# Antibody substitutions against a Flavobacteriales dephospho-CoA kinase

The target is dephospho-CoA kinase from a Flavobacteriales bacterium, the enzyme that completes coenzyme A synthesis. The site spans helices, strands and loops, mixing charged side chains with hydrophobic patches.

Target sequence: MHIVGITGGIGSGKSTICKVFEHLGIPVFNADERGKFLLQDSKEVRERVKSMFGDAAYDAKGILDPKYLANVVFKDQEKLKQLNEIIHPAVRKDFLAWKENLKAVPYLIKEAAILIESGSNKDCNTIIVVSADEELRISRVVERDKVKVEQVKSRVEQQLNEKEREGYADYIIDNNGKNLLLPQILKIHEDLISKAGKRS

Starting antibody Fv: VH: EVQLEESGGGLVTPGGSLRLSCAASGYSISVGFNSWVRQTPEKRLEWVAFIRGPGGYTSYPDTVKGRFTISRDDAKNTLYLQMSSLQSEDTAMYYCTRGGRFRPKYWGRGTTLTVSS VL: QAVVTQESALTTSPGETVTLTCRSSTGAVTAGHLPNWVQEKPDHLFTGLIGATSRRFAGVPVRFSGSLIGGKAALTITGAQTEDEAIYFCALGYSDGLVFGGGTKLTVL

Modelled complex:
Amino acid sequence: MHIVGITGGIGSGKSTICKVFEHLGIPVFNADERGKFLLQDSKEVRERVKSMFGDAAYDAKGILDPKYLANVVFKDQEKLKQLNEIIHPAVRKDFLAWKENLKAVPYLIKEAAILIESGSNKDCNTIIVVSADEELRISRVVERDKVKVEQVKSRVEQQLNEKEREGYADYIIDNNGKNLLLPQILKIHEDLISKAGKRS
Amino acid sequence: EVQLEESGGGLVTPGGSLRLSCAASGYSISVGFNSWVRQTPEKRLEWVAFIRGPGGYTSYPDTVKGRFTISRDDAKNTLYLQMSSLQSEDTAMYYCTRGGRFRPKYWGRGTTLTVSS
Amino acid sequence: QAVVTQESALTTSPGETVTLTCRSSTGAVTAGHLPNWVQEKPDHLFTGLIGATSRRFAGVPVRFSGSLIGGKAALTITGAQTEDEAIYFCALGYSDGLVFGGGTKLTVL
């Protein structure tokens, strides 16, 4: 199975690009959304989170309080690392199960904001980086999430910068709003389909 | 399948100019990354030029900066290396490569440049 | 200005495990150098094997693996085959570009 990782800095627009790949018939695993789901739905994950960060992470009905976790790990690199050590293996197990249920496809996409930082890139055969200028990415997140600039900058600082991220990339999709996305996506798709043709 | 075919090498006198070409097939040169790497007569490999698919970003080591220009023609799916102010130290086999920025997976068979008086 | 250093030659036998190393003049090799390995076979046939320390390219046999050991990048061939006789180049990424080592000539007898 040819595994394609798609990543990009916060606010780069990677989810929009993944939707286009889905319309082309490519299955997409969204690691960010699955992580959120497992924090709520996995008994093992919930017990480890409570043990490490306190029972207040979940209310009396067992509903996750995302603001509590966000505050606990805010600007605390060690606590963020500990939370990720709970989440990342669970998401990896979930990805493997999802992959086993796929029918024959030319390739699949694993979408993750911290694909490289988490080490999740190591099982990817191809890496696509969605690139956009930092200032543009920050403004997009501020407008979309209605949060303060300083909160976005803190998240940006926790990620690889654009140059570092591009060092891992096999393909770049430029999403600065000046170039059409569809032609870039279609050319990459054509390249990936041609590589997969050897397997059919 | 990815294939790269270099051409345009030859004999040039010091101070001269030459353009190398690399015909690419099996992928679109407009996305991803391409480079030129040379192998000297002493068998050392040296990276000499890099181009990023989208946006056309290019990069060069100081040894060739200002003398070499990497470019591409997306319609012809062809990569170029324009070289000027050539010196004897530029004598090498020149390879076109495809892969990640610092991960050249696919290589052409090379074209030879000799700079001699 | 960085210099990348490799063993000039190594000899192994079919079925044996051999490890090639790659050192940076600037200090320990880290994941940030994005170590990569390239194989040169006779008649100037170059093929990428591994990038980003340990990421094997598609089609590369599983007997090839990459790692960081003792501040060096390493290419390990587990169960070497006669067809693995080649020159192996390491390359490290620096802020100003990619630097290749001098290559290791691997002989398989």
């Amino acid at each position: 199975m040819h595994i394609v990782g798609i990543t990009g800095g916060i606010g780069s627009g990677k989810s929009t690009i993944c939707k286009v790949f889905e319309h082309l018939g490519i299955p997409v695993f969204n690691a960010d959304e699955r992580g959120k789901f497992l924090l709520q739905d996995s008994k093992e994950v919930r017990e480890r989170v409570k043990s490490m960060f306190g029972d207040a992470a979940y209310d009396a009905k067992g509903i996750l309080d995302p603001k509590y976790l966000a505050n606990v790990v805010f600007k605390d690199q060690e606590k963020l690392k500990q939370l990720n050590e709970i989440i990342h293996p669970a998401v990896r197990k979930d990805f493997l199960a999802w992959k086993e249920n796929l029918k024959a496809v030319p390739y699949l996409i694993k979408e993750a904001a911290i694909l490289i930082e988490s080490g999740s890139n190591k099982d990817c055969n191809t890496i696509i980086v969605v690139s956009a200028d930092e200032e543009l990415r920050i403004s997009r997140v501020v407008e979309r999430d209605k949060v303060k600039v300083e909160q976005v900058k803190s998240r940006v600082e926790q990620q690889l910068n654009e140059k570092e991220r591009e060092g891992y990339a096999d393909y770049i999709i430029d999403n600065n709003g000046k170039n059409l996305l569809l032609p870039q996506i279609l050319k990459i798709h054509e390249d990936l389909i041609s590589k997969a043709g050897k397997r059919s | 399948e990815v294939q790269l075919e270099e051409s345009g090498g030859g004999l040039v006198t010091p101070g001269g100019s030459l353009r190398l070409s690399c015909a690419a097939s099996g992928y679109s040169i407009s996305v991803g990354f391409n480079s030129w790497v040379r192998q000297t007569p002493e068998k050392r490999l040296e990276w000499v030029a890099f181009i990023r698919g989208p946006g056309g970003y290019t990069s060069y080591p100081d040894t060739v900066k200002g003398r070499f220009t990497i470019s591409r023609d997306d319609a012809k799916n062809t990569l170029y290396l324009q070289m000027s102010s050539l010196q004897s130290e530029d004598t090498a086999m020149y390879y076109c490569t495809r892969g990640g920025r610092f991960r050249p997976k696919y290589w052409g068979r090379g074209t030879t440049l000799t700079v001699s008086s | 200005q960085a210099v990348v250093t490799q063993e000039s030659a190594l000899t192994t036998s079919p079925g044996e495990t051999v490890t090639l190393t790659c050192r940076s003049s600037t200090g320990a090799v880290t994941a940030g150098h994005l170590p990569n390995w390239v194989q040169e076979k006779p008649d100037h046939l170059f093929t990428g094997l591994i990038g980003a320390t340990s990421r094997r390219f598609a089609g590369v046999p599983v007997r090839f693996s990459g790692s960081l050991i003792g501040g060096k990048a390493a290419l390990t061939i587990t169960g070497a085959q006669t067809e693995d006789e080649a020159i192996y180049f390491c390359a490290l990424g620096y802020s100003d570009g990619l630097v290749f080592g001098g290559g290791t000539k691997l002989t398989v007898l």

Residues are numbered sequentially along each chain. All structures and binding outcomes here are computed predictions, not measurements. Each variant is compared with the baseline, the best design so far.

## Variant 1

What do heavy-chain S28F and light-chain A31R do to the starting design?

They are predicted to be harmless. Heavy-chain F28 keeps the serine's contact with target K187 and its backbone hydrogen bond to D191, adding packing against E190 and D191. Light-chain R31, like the alanine, only grazes target Y168. The extra bulk brings no evident benefit, and the baseline stays.

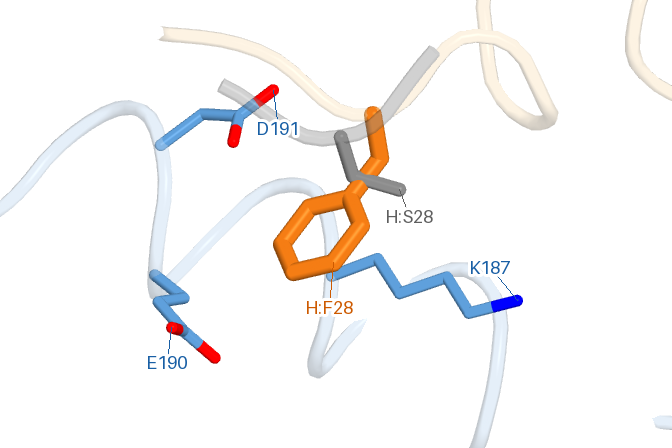
Heavy-chain S28F beside target K187, E190 and D191, with the old side chain gray, the new one orange and target residues blue. These views use one predicted model apiece and draw its polar contacts as dashes; the discussion ignores those that don't recur across predictions.

## Variant 2

How does the design respond to light-chain A52P and R55K?

It ranks about the same, so neither is kept. Light-chain P52 rests on target Y168 as alanine did. Light-chain K55 gives up the arginine's salt bridge with target D170 and contacts with N125 and I127, instead hydrogen-bonding to the K122 and C124 backbones. A new bond from heavy-chain R98 to the D170 backbone may compensate.

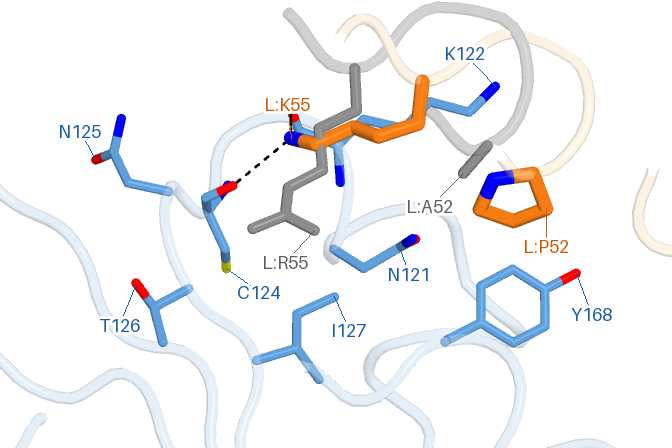
Light-chain R55K and A52P near target K122, C124, N125 and Y168.

## Variant 3

What follows from heavy-chain R52V with light-chain L34A?

The variant severely underperforms in silico and is dropped. No reliable binding arrangement emerges. In the baseline, heavy-chain R52 forms a salt bridge with target E166 and a hydrogen bond to S131, while light-chain L34 lies against G167 and Y168. Valine cannot supply that charge and alanine has less reach, so either could be responsible.

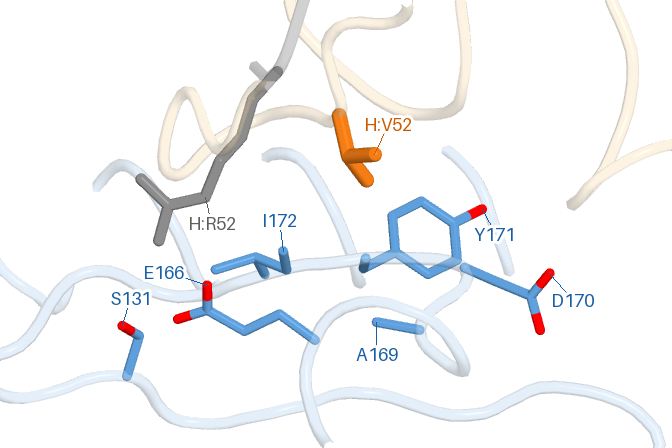
Heavy-chain R52V with target S131, E166 and I172.

## Variant 4

How do heavy-chain G32N and light-chain L34I fare?

The pair is predicted to bind more weakly and is discarded. Heavy-chain N32 gains contact with target Y171, but light-chain I34 loses the leucine's packing, merely brushing E164 and G167. Isoleucine branches nearer the backbone and may fit this surface poorly. Heavy-chain R98 also bonds to target Y171 while approaching the like-charged K195, another possible cost.

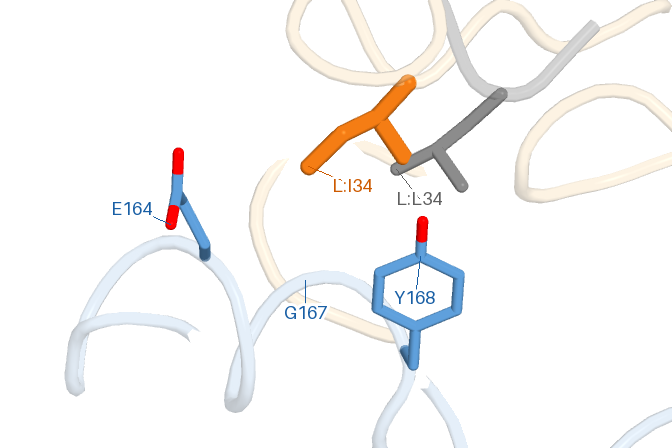
Light-chain L34I beside target E164, G167 and Y168.

## Variant 5

What is the effect of heavy-chain R52H and P54T?

The design ranks far lower, with no dependable docking, and the baseline stands. Histidine is shorter than arginine and mostly neutral, making it an unlikely replacement opposite target E166. The proline that sat against target I172 and D174 is also gone, so blame cannot be assigned to one substitution.

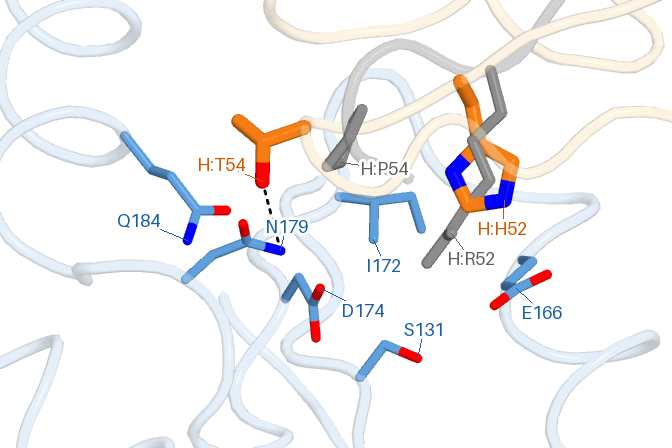
Heavy-chain P54T and R52H near target E166, I172 and D174.

## Variant 6

What happens with heavy-chain F102Y and light-chain L34F?

The modelled interface improves, and both enter the baseline. Heavy-chain Y102 lies against target G167, whereas the phenylalanine had no stable contact. Light-chain F34 covers G167 and Y168 as leucine did. Glycine leaves the helix backbone accessible, which plausibly suits flat rings. Heavy-chain R101 also gains packing on target E166 and escapes its like-charge encounter with K163.

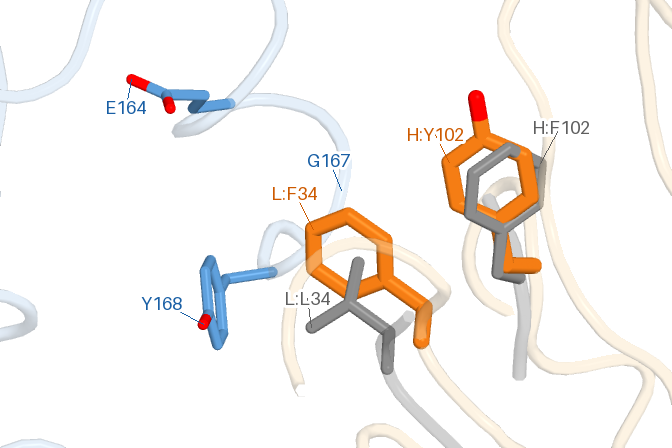
Light-chain L34F and heavy-chain F102Y by target E164, G167 and Y168.

## Variant 7

Where do heavy-chain V31N and light-chain G93A leave the design?

It ranks lower, and neither is retained. Heavy-chain N31 still meets target Y171 and I188, but trades contact with K187 for a hydrogen bond to D191, while heavy-chain S28 loses its own bond to D191. This partly hydrophobic patch may prefer valine to an amide. Light-chain position 93 makes no lasting target contact in either form.

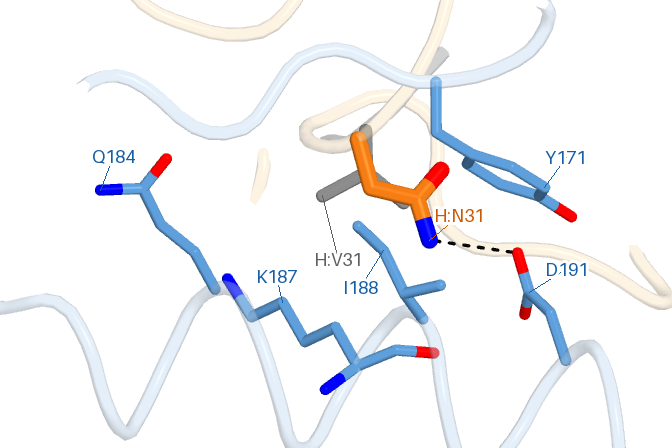
Heavy-chain V31N among target Y171, K187, I188 and D191.

## Variant 8

How do heavy-chain Y27R and V31T compare with the baseline?

They are predicted to be harmful and are set aside. Heavy-chain R27 gains a salt bridge with target D191, which the tyrosine hardly reached. Heavy-chain T31 preserves valine's packing and adds a backbone hydrogen bond with target I172. However, heavy-chain S28 loses its bond to D191, and heavy-chain F33 loses contact with E166 and A169. Those losses, or the greater polarity at position 31, may outweigh the gains.

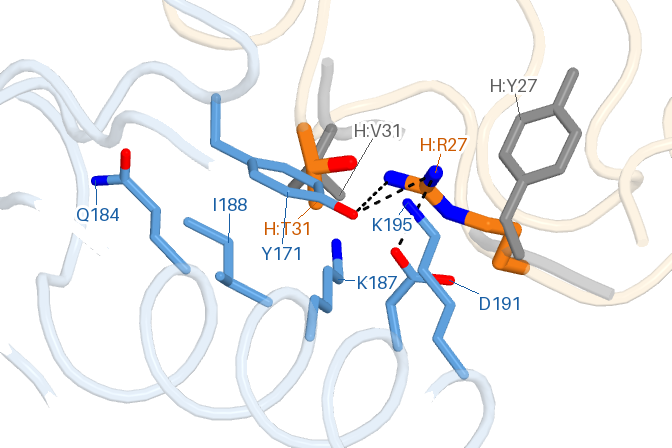
Heavy-chain V31T and Y27R near target Y171, I188 and D191.

## Variant 9

What comes of heavy-chain G26P and F33Y?

The modelled interface deteriorates sharply, leaving the baseline unchanged. Heavy-chain Y33 hydrogen-bonds to target E166 and still touches I172, but loses the phenylalanine's packing on E166, A169 and D170. Its hydroxyl may unseat the ring. Proline removes only a marginal contact with target S194, though it could also distort the binder's loop.

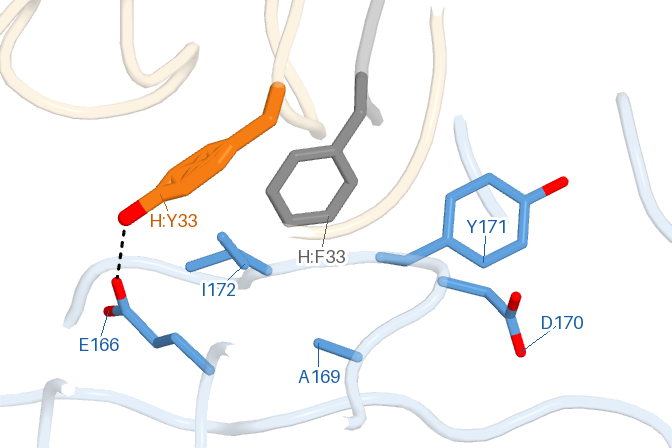
Heavy-chain F33Y against target E166, A169, D170 and I172.

## Variant 10

What do light-chain F34L and R55L change?

Predicted binding is much weaker, and both are rejected. Light-chain L34, the starting residue, still covers target G167 and Y168. Light-chain L55 touches target K122 but loses the D170 salt bridge and N125 backbone bond. Lysine lost those too in variant 2 without a penalty, so positive charge or hydrogen bonding here may matter more than the exact partner. Removing the ring at position 34 may also contribute.

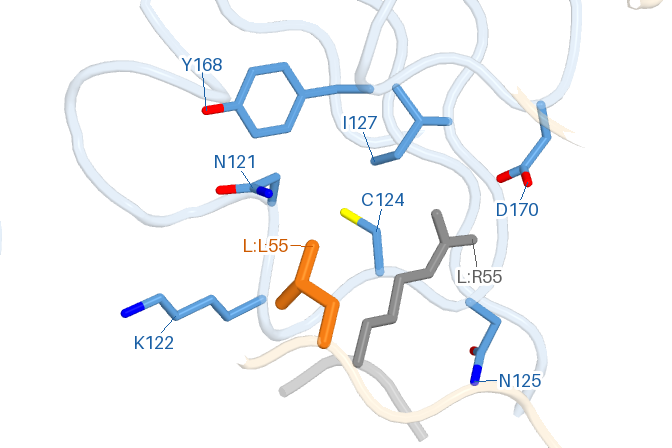
Light-chain R55L near target K122, N125 and D170.

## Variant 11

How does the design take heavy-chain G100T and R103A?

It outperforms the baseline in silico and replaces it. Heavy-chain T100 hydrogen-bonds to the target G167 backbone and packs against A169, where glycine made little contact. Heavy-chain A103 surrenders the arginine's D170 salt bridge and backbone bonds to G167, Y168 and A169. Meanwhile, heavy-chain V31 gains a backbone bond with target I172. A short polar side chain may serve this stretch better than a long, flexible one, although neither substitution is tested alone.

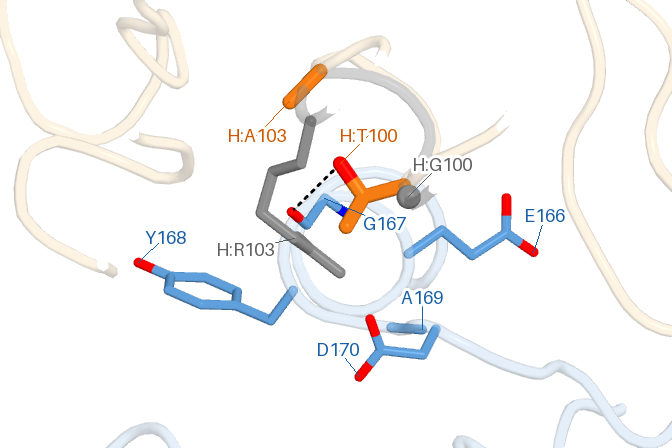
Heavy-chain G100T and R103A along target G167, Y168, A169 and D170.

## Variant 12

What results from heavy-chain G32E with R52N?

The pair is predicted to be very harmful, yielding no trustworthy complex, and is not kept. Asparagine cannot reproduce the arginine's salt bridges with target E166 and D174. Glutamate adds negative charge where glycine skimmed target D170. Both plausibly work against this acidic surface.

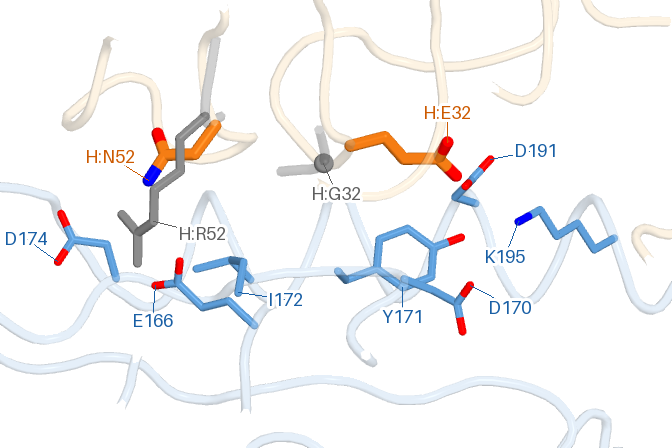
Heavy-chain R52N and G32E near target E166, D170 and D174.

## Variant 13

What do heavy-chain P54S and G56S bring?

The variant is predicted to bind more tightly and becomes the baseline. Heavy-chain S54 gives up the proline's contact with target I172 but hydrogen-bonds to D174, which proline cannot do. Heavy-chain S56 only skims D174. Heavy-chain F33 gains packing on target D170 and Y171, and heavy-chain R52 on I172, so the benefit may include better seating of neighbors.

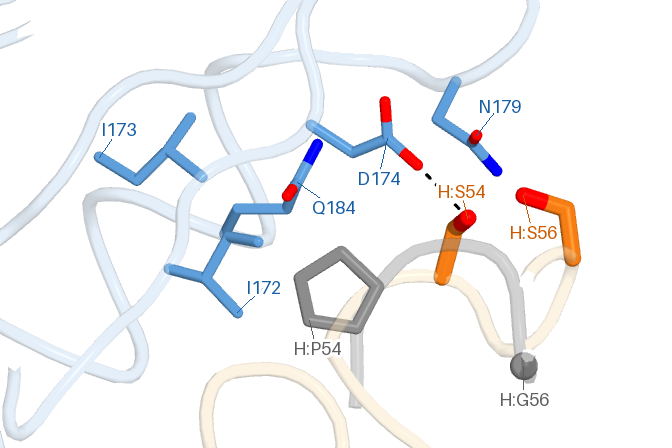
Heavy-chain P54S and G56S beside target I172 and D174.

## Variant 14

How do heavy-chain F33Y and light-chain F34Y perform together?

They rank far lower and are dropped. Both rings keep their packing partners, and light-chain Y34 adds a hydrogen bond to the target E164 backbone, so their own contacts do not explain the decline. Heavy-chain T100 loses its hold on target G167, suggesting an indirect disturbance. F33Y also appeared in variant 9, making it the likelier cause.

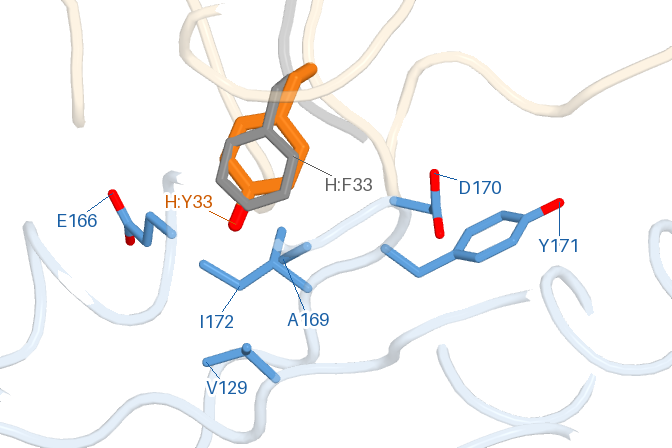
Heavy-chain F33Y with target E166, A169, D170, Y171 and I172.

## Variant 15

What is the outcome of heavy-chain F33N and light-chain R55E?

The design underperforms badly in silico, and the baseline holds. Heavy-chain N33 scarcely reaches target A169 and I172, abandoning the ring's broad packing. Light-chain E55 forms a salt bridge with target K122 but loses the arginine's links to D170 and the Y168 backbone. The new charge pair apparently cannot offset these losses.

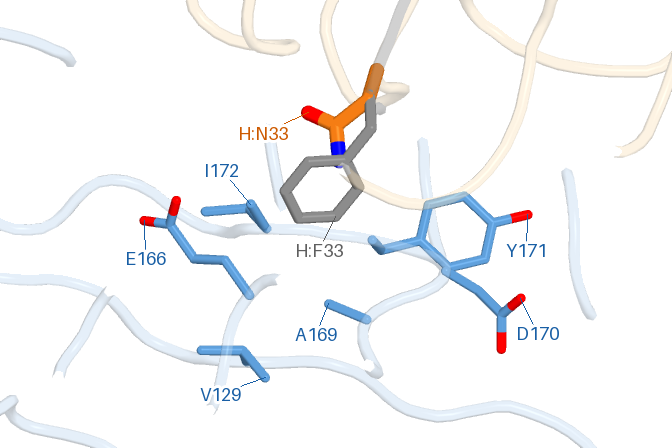
Heavy-chain F33N facing target E166, A169, Y171 and I172.

## What this target wants from a binder

The best design is variant 13, which ranks far above the start and has a confidently predicted interface. It carries heavy-chain P54S, G56S, G100T, F102Y and R103A, plus light-chain L34F.

Final sequence: VH: EVQLEESGGGLVTPGGSLRLSCAASGYSISVGFNSWVRQTPEKRLEWVAFIRGSGSYTSYPDTVKGRFTISRDDAKNTLYLQMSSLQSEDTAMYYCTRGTRYAPKYWGRGTTLTVSS VL: QAVVTQESALTTSPGETVTLTCRSSTGAVTAGHFPNWVQEKPDHLFTGLIGATSRRFAGVPVRFSGSLIGGKAALTITGAQTEDEAIYFCALGYSDGLVFGGGTKLTVL

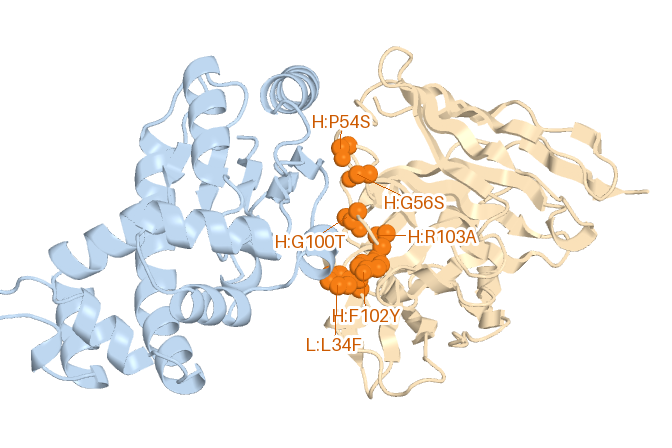
The final complex, with the target pale blue, the binder pale orange and side chains differing from the start as orange spheres.

Because substitutions come in pairs, individual preferences are inferences. The predictions favor a hydrophobic center, with heavy-chain F33 across target E166 and A169 through I172, and heavy-chain V31 against Y171, Q184 and I188. They also favor aromatic rings over target G167, from light-chain F34 and heavy-chain Y102.

Around this center, the target's acidic residues suit positive charge: heavy-chain R52 and R101 pair with E166, and light-chain R55 with D170. Small hydroxyl side chains fit at heavy-chain 54 and 100, bonding to target D174 and the G167 backbone, while heavy-chain 103 can be alanine alongside T100.

The predictions disfavor replacing heavy-chain R52 or F33, even the latter with tyrosine, making heavy-chain 31 polar, or removing the positive charge at light-chain 55. A new hydrogen bond or salt bridge tends not to pay when established packing is lost.